# Side-chain changes in an antibody Fv modelled against a DUF86 protein

The target is a bacterial DUF86 domain-containing protein. The site is largely helical and rich in charged residues, with some contributions from loops.

Target sequence: MSIRHDRDLLEDIISSIEKIESYCEELNYSEFLNDSKTQDAIIRNKEIIGEAVSRVSIELKDNHPEIPWNNIKGTRNRLIHDYSGVNLDILWNIVKDDLPDLYLKITKIK

Starting heavy and light variable domains: VH: EVQLVESGGGLVKPGGSLRLSCAASGFTVSDYDMNWVRQAPGKGLEWVGRIQSKKYGGPTDYAAPVKGRFTISRDDSKNTLYLQMNSLKSEDTAVYYCTTEDDTDSSGFSFAYWGQGTLVTVSS VL: QSVLTQPPSVSGAPGQRVTISCTGSSSKKKRWFVVYWYQQLPGTAPKLIIYGRNKRPSGVPDRFSASKSGPSASLAITGLQAEDEADYYCQSLRVSDIIILVFGTGTKVTVL

Folding the sequences together gives this model.
């Protein structure tokens, strides 16, 4: 029986956030807008985060209402690549504001 | 109104012990991560340690220079944070502040509220 | 020891702009850290002036702003005023087996 418990899922979230940070290291917004490869890598890792969040137990989520679990899960469904409505401003703000905040909150959970 | 008031500072010889208190009002101590930060005379700020809120199980973490010698605890019935300092060294001479986060900053790692500080002097 | 390096002092005339750098060590995980800024007036406890990427607590004027580029963060004070004369500290974190909070070395701002 494979038991994928909350600790492993939280570590997956942390690892994916760290990957996104490394991809965006030293990029400014203008450089980000012109780097479709990095944009795609970020989106892929956000999908991994969303999947891990969807699998976190209801008990853990109820114990941590400070974490916006439903908003995090929903970002996977909102991102549509190129020409069809991907808002790069939203993606950039997720990377620069939401993910660092999530990272800090998740790392407090033992 | 949020208030933090430290007390218990004083003069102590090397190897001695001292317990600092931080009385809190305007919020419930166990709902927040609580920290101790110190500042040696004429020097910068140095994080000492933390006790996490009851929500996170209340674990304590310490900076390397004090680990094993200092113990953070809280008394929920008195809404008070404590710092027990043992095996004191001259390097521990500092003003000690208790601090906590603001509700509006959900990170838990900023220090929005500070007490006035209490001076600990470790000298022969 | 602190791993966040700040210049020991900066100065400016009233109305001018000053900036304070805060530079982390070579640790890779510090590039994700949020940088907070504190003002400490003489004889008082520190006061939080910047949190998040560039958010200010209520009562902190918008002439205080912050930015971050790679391992380096910066606090800018525009329209420098006499009451801005203080010590300023950046603060961040380092993740190991625990989260360690780290303050910068501190910068004295002098208003000429």
């Amino acid at each position: 029986m494979s038991i994928r418990h909350d600790r492993d899922l939280l570590e997956d979230i942390i690892s994916s956030i760290e990957k996104i940070e490394s991809y965006c290291e030293e990029l400014n917004y203008s450089e980000f807008l012109n780097d479709s490869k990095t944009q795609d890598a970020i989106i892929r890792n956000k999908e991994i985060i969303g999947e891990a969040v969807s699998r976190v137990s209801i008990e853990l989520k109820d114990n941590h209402p400070e974490i916006p679990w439903n908003n995090i899960k929903g970002t996977r469904n909102r991102l549509i690549h190129d020409y069809s409505g991907v808002n790069l401003d939203i993606l950039w703000n997720i990377v620069k504001d939401d993910l660092p905040d999530l990272y800090l909150k998740i790392t407090k959970i033992k | 109104e949020v208030q933090l008031v430290e007390s218990g500072g004083g003069l102590v010889k090397p190897g001695g012990s001292l317990r600092l208190s931080c009385a809190a009002s305007g919020f419930t101590v166990s709902d927040y991560d609580m920290n101790w930060v110190r500042q040696a005379p004429g020097k910068g700020l140095e994080w000492v340690g933390r006790i996490q809120s009851k929500k996170y199980g209340g674990p304590t973490d310490y900076a390397a220079p004090v680990k094993g010698r200092f113990t953070i605890s809280r008394d929920d019935s008195k809404n008070t944070l404590y710092l027990q300092m043992n095996s004191l060294k001259s390097e521990d001479t500092a003003v000690y502040y208790c601090t906590t986060e603001d509700d509006t900053d959900s990170s838990g790692f900023s220090f929005a509220y500070w007490g006035q500080g209490t001076l600990v002097t470790v000298s022969s | 020891q602190s791993v966040l390096t700040q210049p020991p002092s900066v100065s400016g005339a009233p109305g001018q702009r000053v900036t304070i750098s805060c530079t982390g060590s070579s640790s890779k995980k510090k590039r994700w850290f949020v940088v907070y800024w504190y003002q400490q007036l003489p004889g008082t406890a520190p006061k939080l002036i910047i949190y998040g990427r560039n958010k200010r607590p209520s009562g902190v004027p918008d002439r205080f702003s912050a930015s971050k580029s790679g391992p380096s963060a910066s606090l800018a004070i525009t329209g420098l005023q006499a009451e801005d004369e203080a010590d300023y500290y950046c603060q961040s974190l380092r993740v190991s087996d625990i989260i360690i909070l780290v303050f910068g070395t501190g910068t004295k701002v002098t208003v000429l």

Residues are numbered sequentially along each chain. All structures, and all gains, losses and ties in binding, are computed rather than measured.

In the starting design, which is the first lead, heavy-chain Asp33 and Lys55 form salt bridges with target Lys108 and Glu66, and light-chain Arg53 forms one with target Asp97. Heavy-chain Phe109 and light-chain Val34 and Leu93 pack against target Leu104.

## Candidate 1

Heavy-chain Lys55Tyr, in CDR-H2, gives predicted binding equivalent to that of the current lead. The salt bridge to target Glu66 disappears, and the tyrosine only grazes target Asn63 and His64. Heavy-chain Tyr56 gains packing against Glu66, which may compensate. The change is not kept.

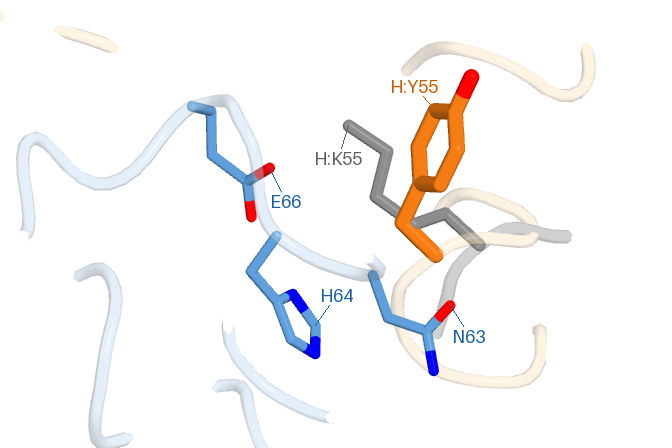
Heavy-chain Lys55Tyr near target Asn63, His64 and Glu66, with the old side chain gray, the new one orange and target residues blue. These views use one predicted model apiece and draw its polar contacts as dashes; the text follows the consensus of the predictions, so the two can differ.

## Candidate 2

The changes are light-chain Lys29Phe and Trp32Phe, and the computed verdict is destabilizing for binding. Neither original CDR-L1 residue touches the target consistently, and the candidate cannot be placed with confidence. Contacts do not explain the loss, and the lead stands.

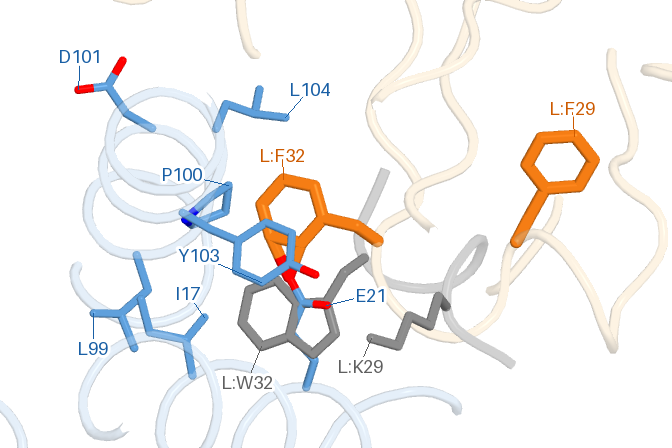
Light-chain Lys29Phe and Trp32Phe with target Ile17, Glu21, Pro100, Tyr103 and Leu104.

## Candidate 3

Light-chain Arg53Pro, in CDR-L2, is expected to weaken binding. The arginine hydrogen-bonds to target Asn93 and pairs with Asp97, whereas the candidate has no reliable pose. Proline can supply neither interaction and may also strain the loop. Arginine stays.

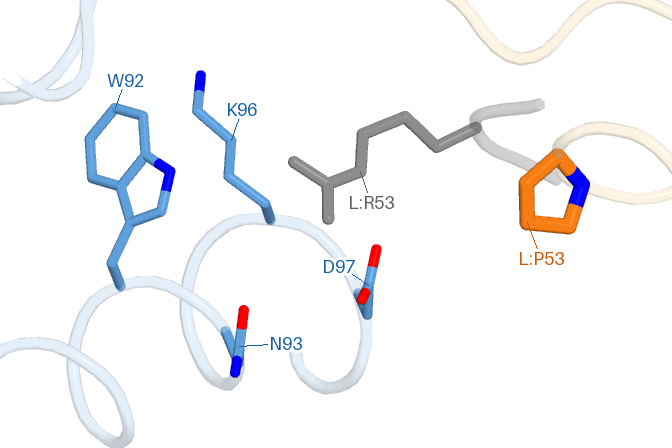
Light-chain Arg53Pro beside target Trp92, Asn93, Lys96 and Asp97.

## Candidate 4

For heavy-chain Gly108Leu, in CDR-H3, the predicted result is a gain over the current lead. Glycine makes no steady contact, but leucine packs against target Leu104 and Lys105, probably enlarging the buried nonpolar patch. Salt bridges also appear from heavy-chain Glu101 to target Lys108 and from light-chain Lys68 to target Glu21. This candidate becomes the lead.

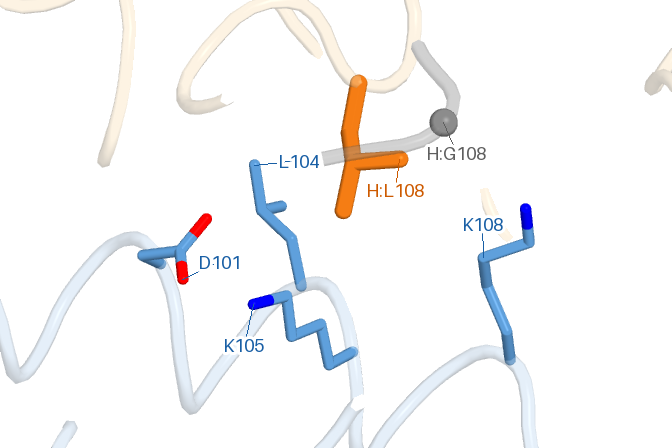
Heavy-chain Gly108Leu with target Asp101, Leu104, Lys105 and Lys108.

## Candidate 5

Heavy-chain Tyr56His with light-chain Lys30Arg and Arg31Lys produces much looser predicted binding, and no dependable pose. In the lead, Tyr56 packs against target His64, Lys108 and Ile109 and hydrogen-bonds to Glu66. Light-chain Lys30 pairs with target Glu25, while Arg31 has no lasting contact. Shrinking the well-connected tyrosine is a plausible cause, although it is not tested alone. All three changes are dropped.

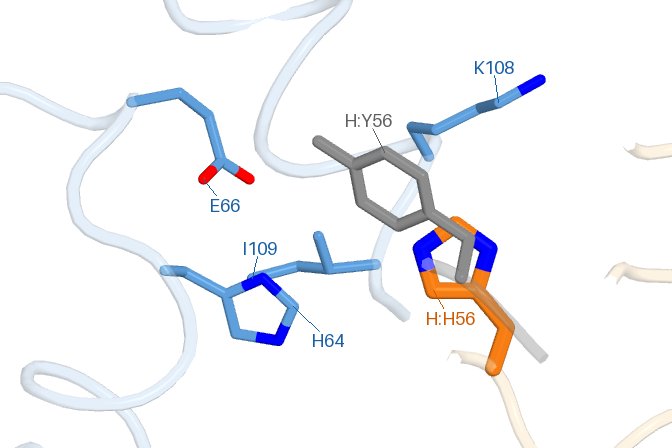
Heavy-chain Tyr56His among target His64, Glu66, Lys108 and Ile109.

## Candidate 6

This candidate combines heavy-chain Asp103Glu with light-chain Lys30Gly and Phe33Ala, and is modelled as destabilizing for binding. Heavy-chain position 103 has no steady contact either way. Glycine gives up the salt bridge to target Glu25, and alanine replaces ring packing on target Tyr103 with a marginal approach to Glu21. Light-chain Arg31 gains packing on Glu21, but light-chain Lys68 loses its salt bridge there. The two truncations may remove useful surface, and the lead is retained.

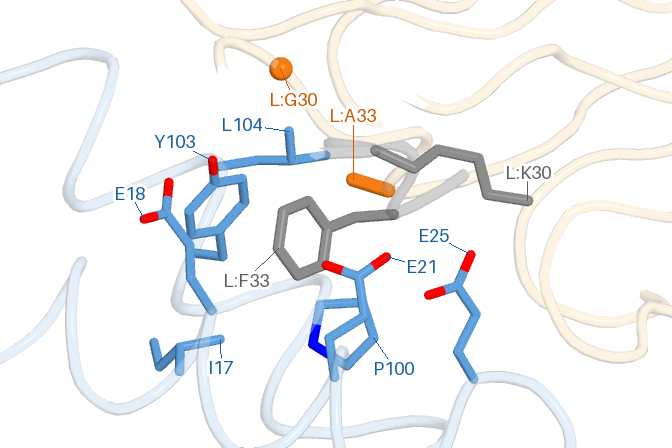
Light-chain Phe33Ala and Lys30Gly with target Ile17, Glu18, Glu21, Glu25 and Tyr103.

## Candidate 7

Heavy-chain Phe109Ala with light-chain Arg53Trp and Val95Phe is expected to weaken binding severely. The modelled pose is unreliable. In the lead, Phe109 covers target Leu104 and Lys108, Arg53 contacts target Lys96 and Asp97, and Val95, in CDR-L3, rests on target Tyr103. Lost packing, lost charge and crowding could each contribute. None of the changes is kept.

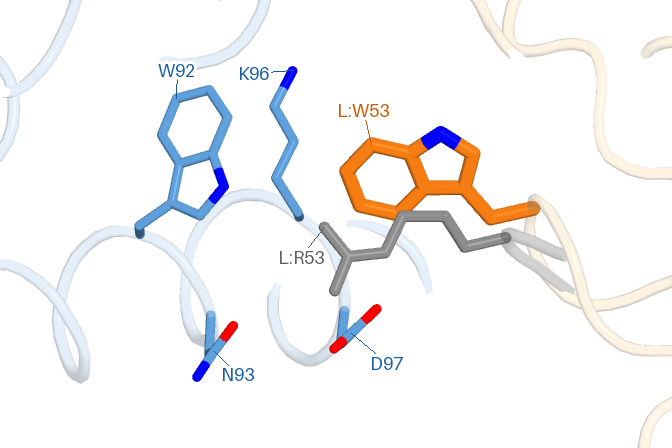
Light-chain Arg53Trp, laid onto the earlier design's pose, with target Trp92, Asn93, Lys96 and Asp97.

## Candidate 8

For light-chain Lys30Arg alone, the prediction is parity with the current lead. Arginine keeps the charge but loses the packing and salt bridge with target Glu25, while heavy-chain Asp105 gains a bridge to target Lys105. The Glu25 pairing thus seems dispensable, and this change alone is unlikely to explain candidate 5. Lysine stays.

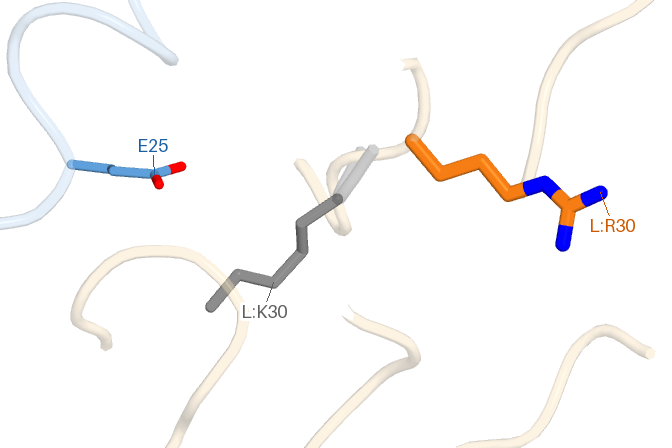
Light-chain Lys30Arg near target Glu25.

## Candidate 9

Light-chain Arg31Pro and Ile99Val together produce tighter predicted binding. Unlike the arginine, proline packs against target Glu18 and Glu21, and its ring may steady CDR-L1. Valine preserves isoleucine's contact with target Thr107. Heavy-chain Gln52 gains a hydrogen bond to the backbone of target Lys108, and heavy-chain Asp105 packs and pairs with target Lys105. Light-chain Arg53 loses its packing on target Lys96. Both changes enter the lead, with their individual contributions unresolved.

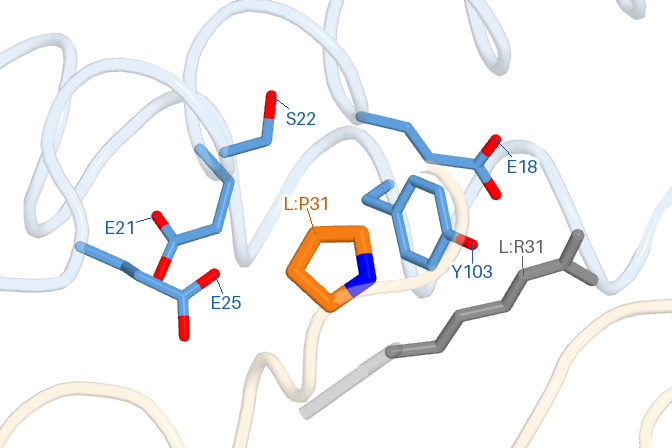
Light-chain Arg31Pro with target Glu18, Glu21, Ser22, Glu25 and Tyr103.

## Candidate 10

The changes are heavy-chain Gln52Met and light-chain Trp32Tyr, and the computed effect on binding is destabilizing. Methionine packs against target Lys108 but cannot reproduce glutamine's hydrogen bond to its backbone. Light-chain position 32 still lacks steady contact. Heavy-chain Tyr56 loses its hydrogen bond to target Glu66, and heavy-chain Pro59 and Asp61 lose their contacts with target Lys110. The glutamine may therefore help position CDR-H2. The lead is unchanged.

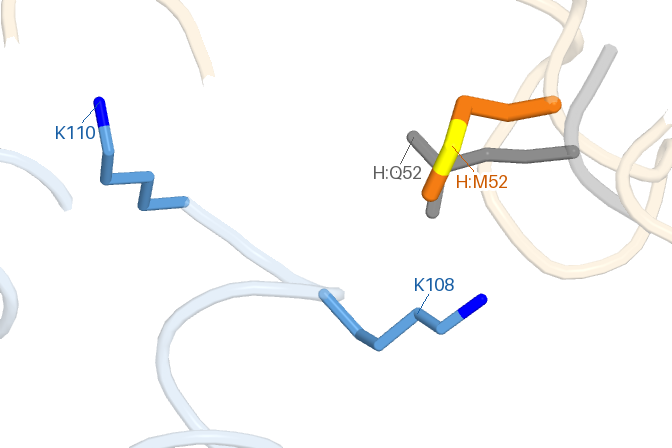
Heavy-chain Gln52Met beside target Lys108 and Lys110.

## Candidate 11

Light-chain Arg53Lys is expected to leave binding essentially unchanged. Lysine maintains the salt bridge to target Asp97 and adds a hydrogen bond to the backbone of target Lys96. Together with the proline and tryptophan candidates, this suggests that positive charge is what matters here. The lead keeps arginine.

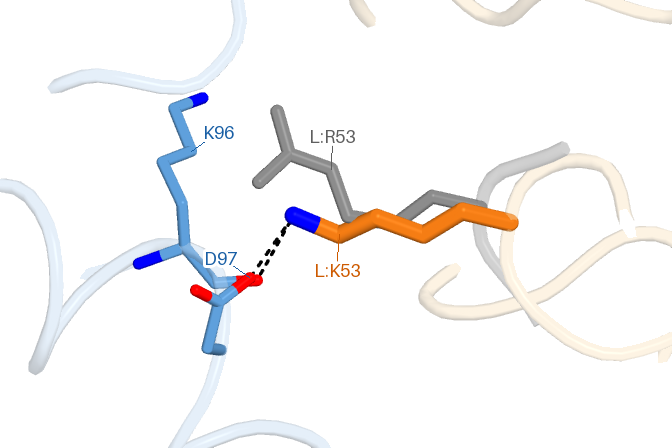
Light-chain Arg53Lys with target Lys96 and Asp97.

## Candidate 12

For heavy-chain Phe109Tyr and Phe111Leu with light-chain Trp32Tyr, the modelled result is a gain over the current lead. Tyr109 preserves the packing on target Leu104 and Lys108 and adds a hydrogen bond to Thr107. The other two positions make no steady contact before or after. Some packing is lost: heavy-chain Tyr56 on target Ile109, heavy-chain Leu108 on target Lys108, and light-chain Leu93 on target Leu104. The new hydroxyl is a plausible, though unisolated, source of the gain. All three changes are carried forward.

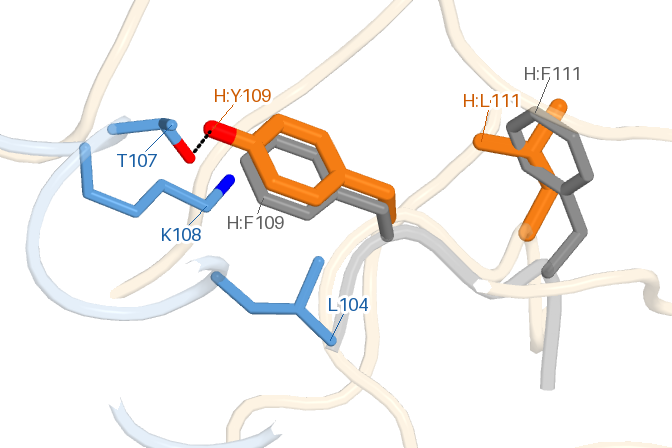
Heavy-chain Phe109Tyr and Phe111Leu with target Leu104, Thr107 and Lys108.

## Candidate 13

Light-chain Pro31Arg, Tyr36Leu and Ile98Tyr produce looser predicted binding. The restored arginine exchanges packing on target Glu21 for packing and a salt bridge with Glu25. Leu36 loses tyrosine's slight contact with target Leu104, and position 98 only brushes target Lys110 in either form. The new salt bridge apparently cannot offset the other effects, and the lead stands.

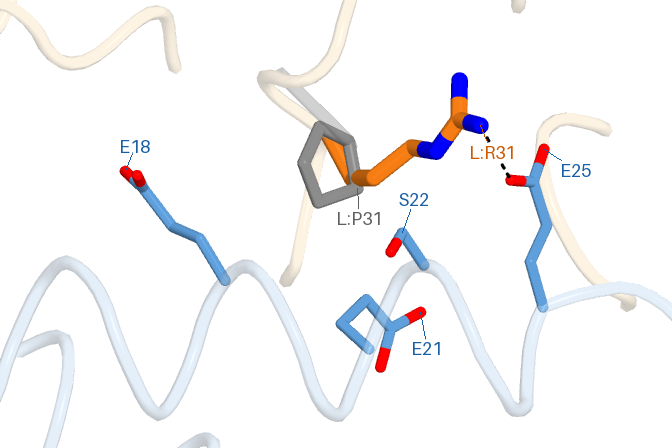
Light-chain Pro31Arg with target Glu18, Glu21, Ser22 and Glu25.

## Candidate 14

This candidate carries heavy-chain Asp33Lys, in CDR-H1, and light-chain Pro31Tyr, and is predicted to be strongly destabilizing for binding. No trustworthy pose emerges. Lysine replaces an acidic partner of target Lys108 with a like charge, which probably repels it. Tyrosine may also fit poorly where proline meets target Glu21. Neither change is kept.

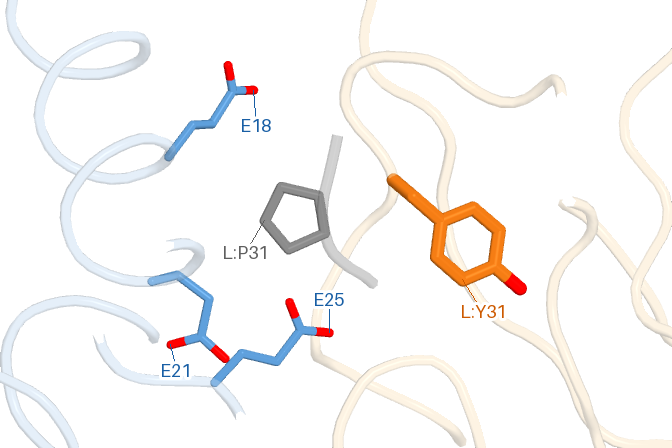
Light-chain Pro31Tyr, laid onto the earlier design's pose, with target Glu18, Glu21 and Glu25.

## Final design and preferences of the site

Candidate 12 is the best design overall, carrying heavy-chain Gly108Leu, Phe109Tyr and Phe111Leu and light-chain Arg31Pro, Trp32Tyr and Ile99Val. It is predicted to bind far better than the starting design, with moderate confidence in the modelled interface.

Final sequences: VH: EVQLVESGGGLVKPGGSLRLSCAASGFTVSDYDMNWVRQAPGKGLEWVGRIQSKKYGGPTDYAAPVKGRFTISRDDSKNTLYLQMNSLKSEDTAVYYCTTEDDTDSSLYSLAYWGQGTLVTVSS VL: QSVLTQPPSVSGAPGQRVTISCTGSSSKKKPYFVVYWYQQLPGTAPKLIIYGRNKRPSGVPDRFSASKSGPSASLAITGLQAEDEADYYCQSLRVSDIVILVFGTGTKVTVL

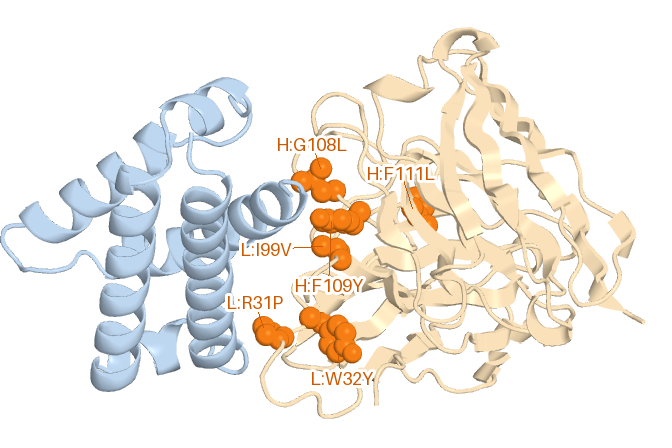
The final complex, with the target pale blue, the binder pale orange and side chains that differ from the start as orange spheres.

The predictions favor nonpolar cover over target Leu104 and the neighboring lysine stems, supplied by heavy-chain Leu108 and Tyr109, whose hydroxyl also reaches target Thr107. Light-chain Val34 adds to this patch. Light-chain Phe33 and Val95 cover target Tyr103, and compact light-chain Pro31 sits against target Glu21.

Around this core, the models favor complementary charges: heavy-chain Asp33 and Glu101 for target Lys108, heavy-chain Asp105 for target Lys105, heavy-chain Asp61 for target Lys110, and arginine or lysine at light-chain position 53 for target Asp97. CDR-H2 appears to suit a hydrogen-bonding Gln52 and an aromatic Tyr56, whereas the salt bridges of heavy-chain Lys55 and light-chain Lys30 seem more negotiable.

The predictions argue against removing the charge at light-chain position 53. On the less direct evidence of combined changes, they also disfavor shrinking the contacting aromatic residues, replacing light-chain Pro31 with a large side chain, and adding positive charge opposite target Lys108.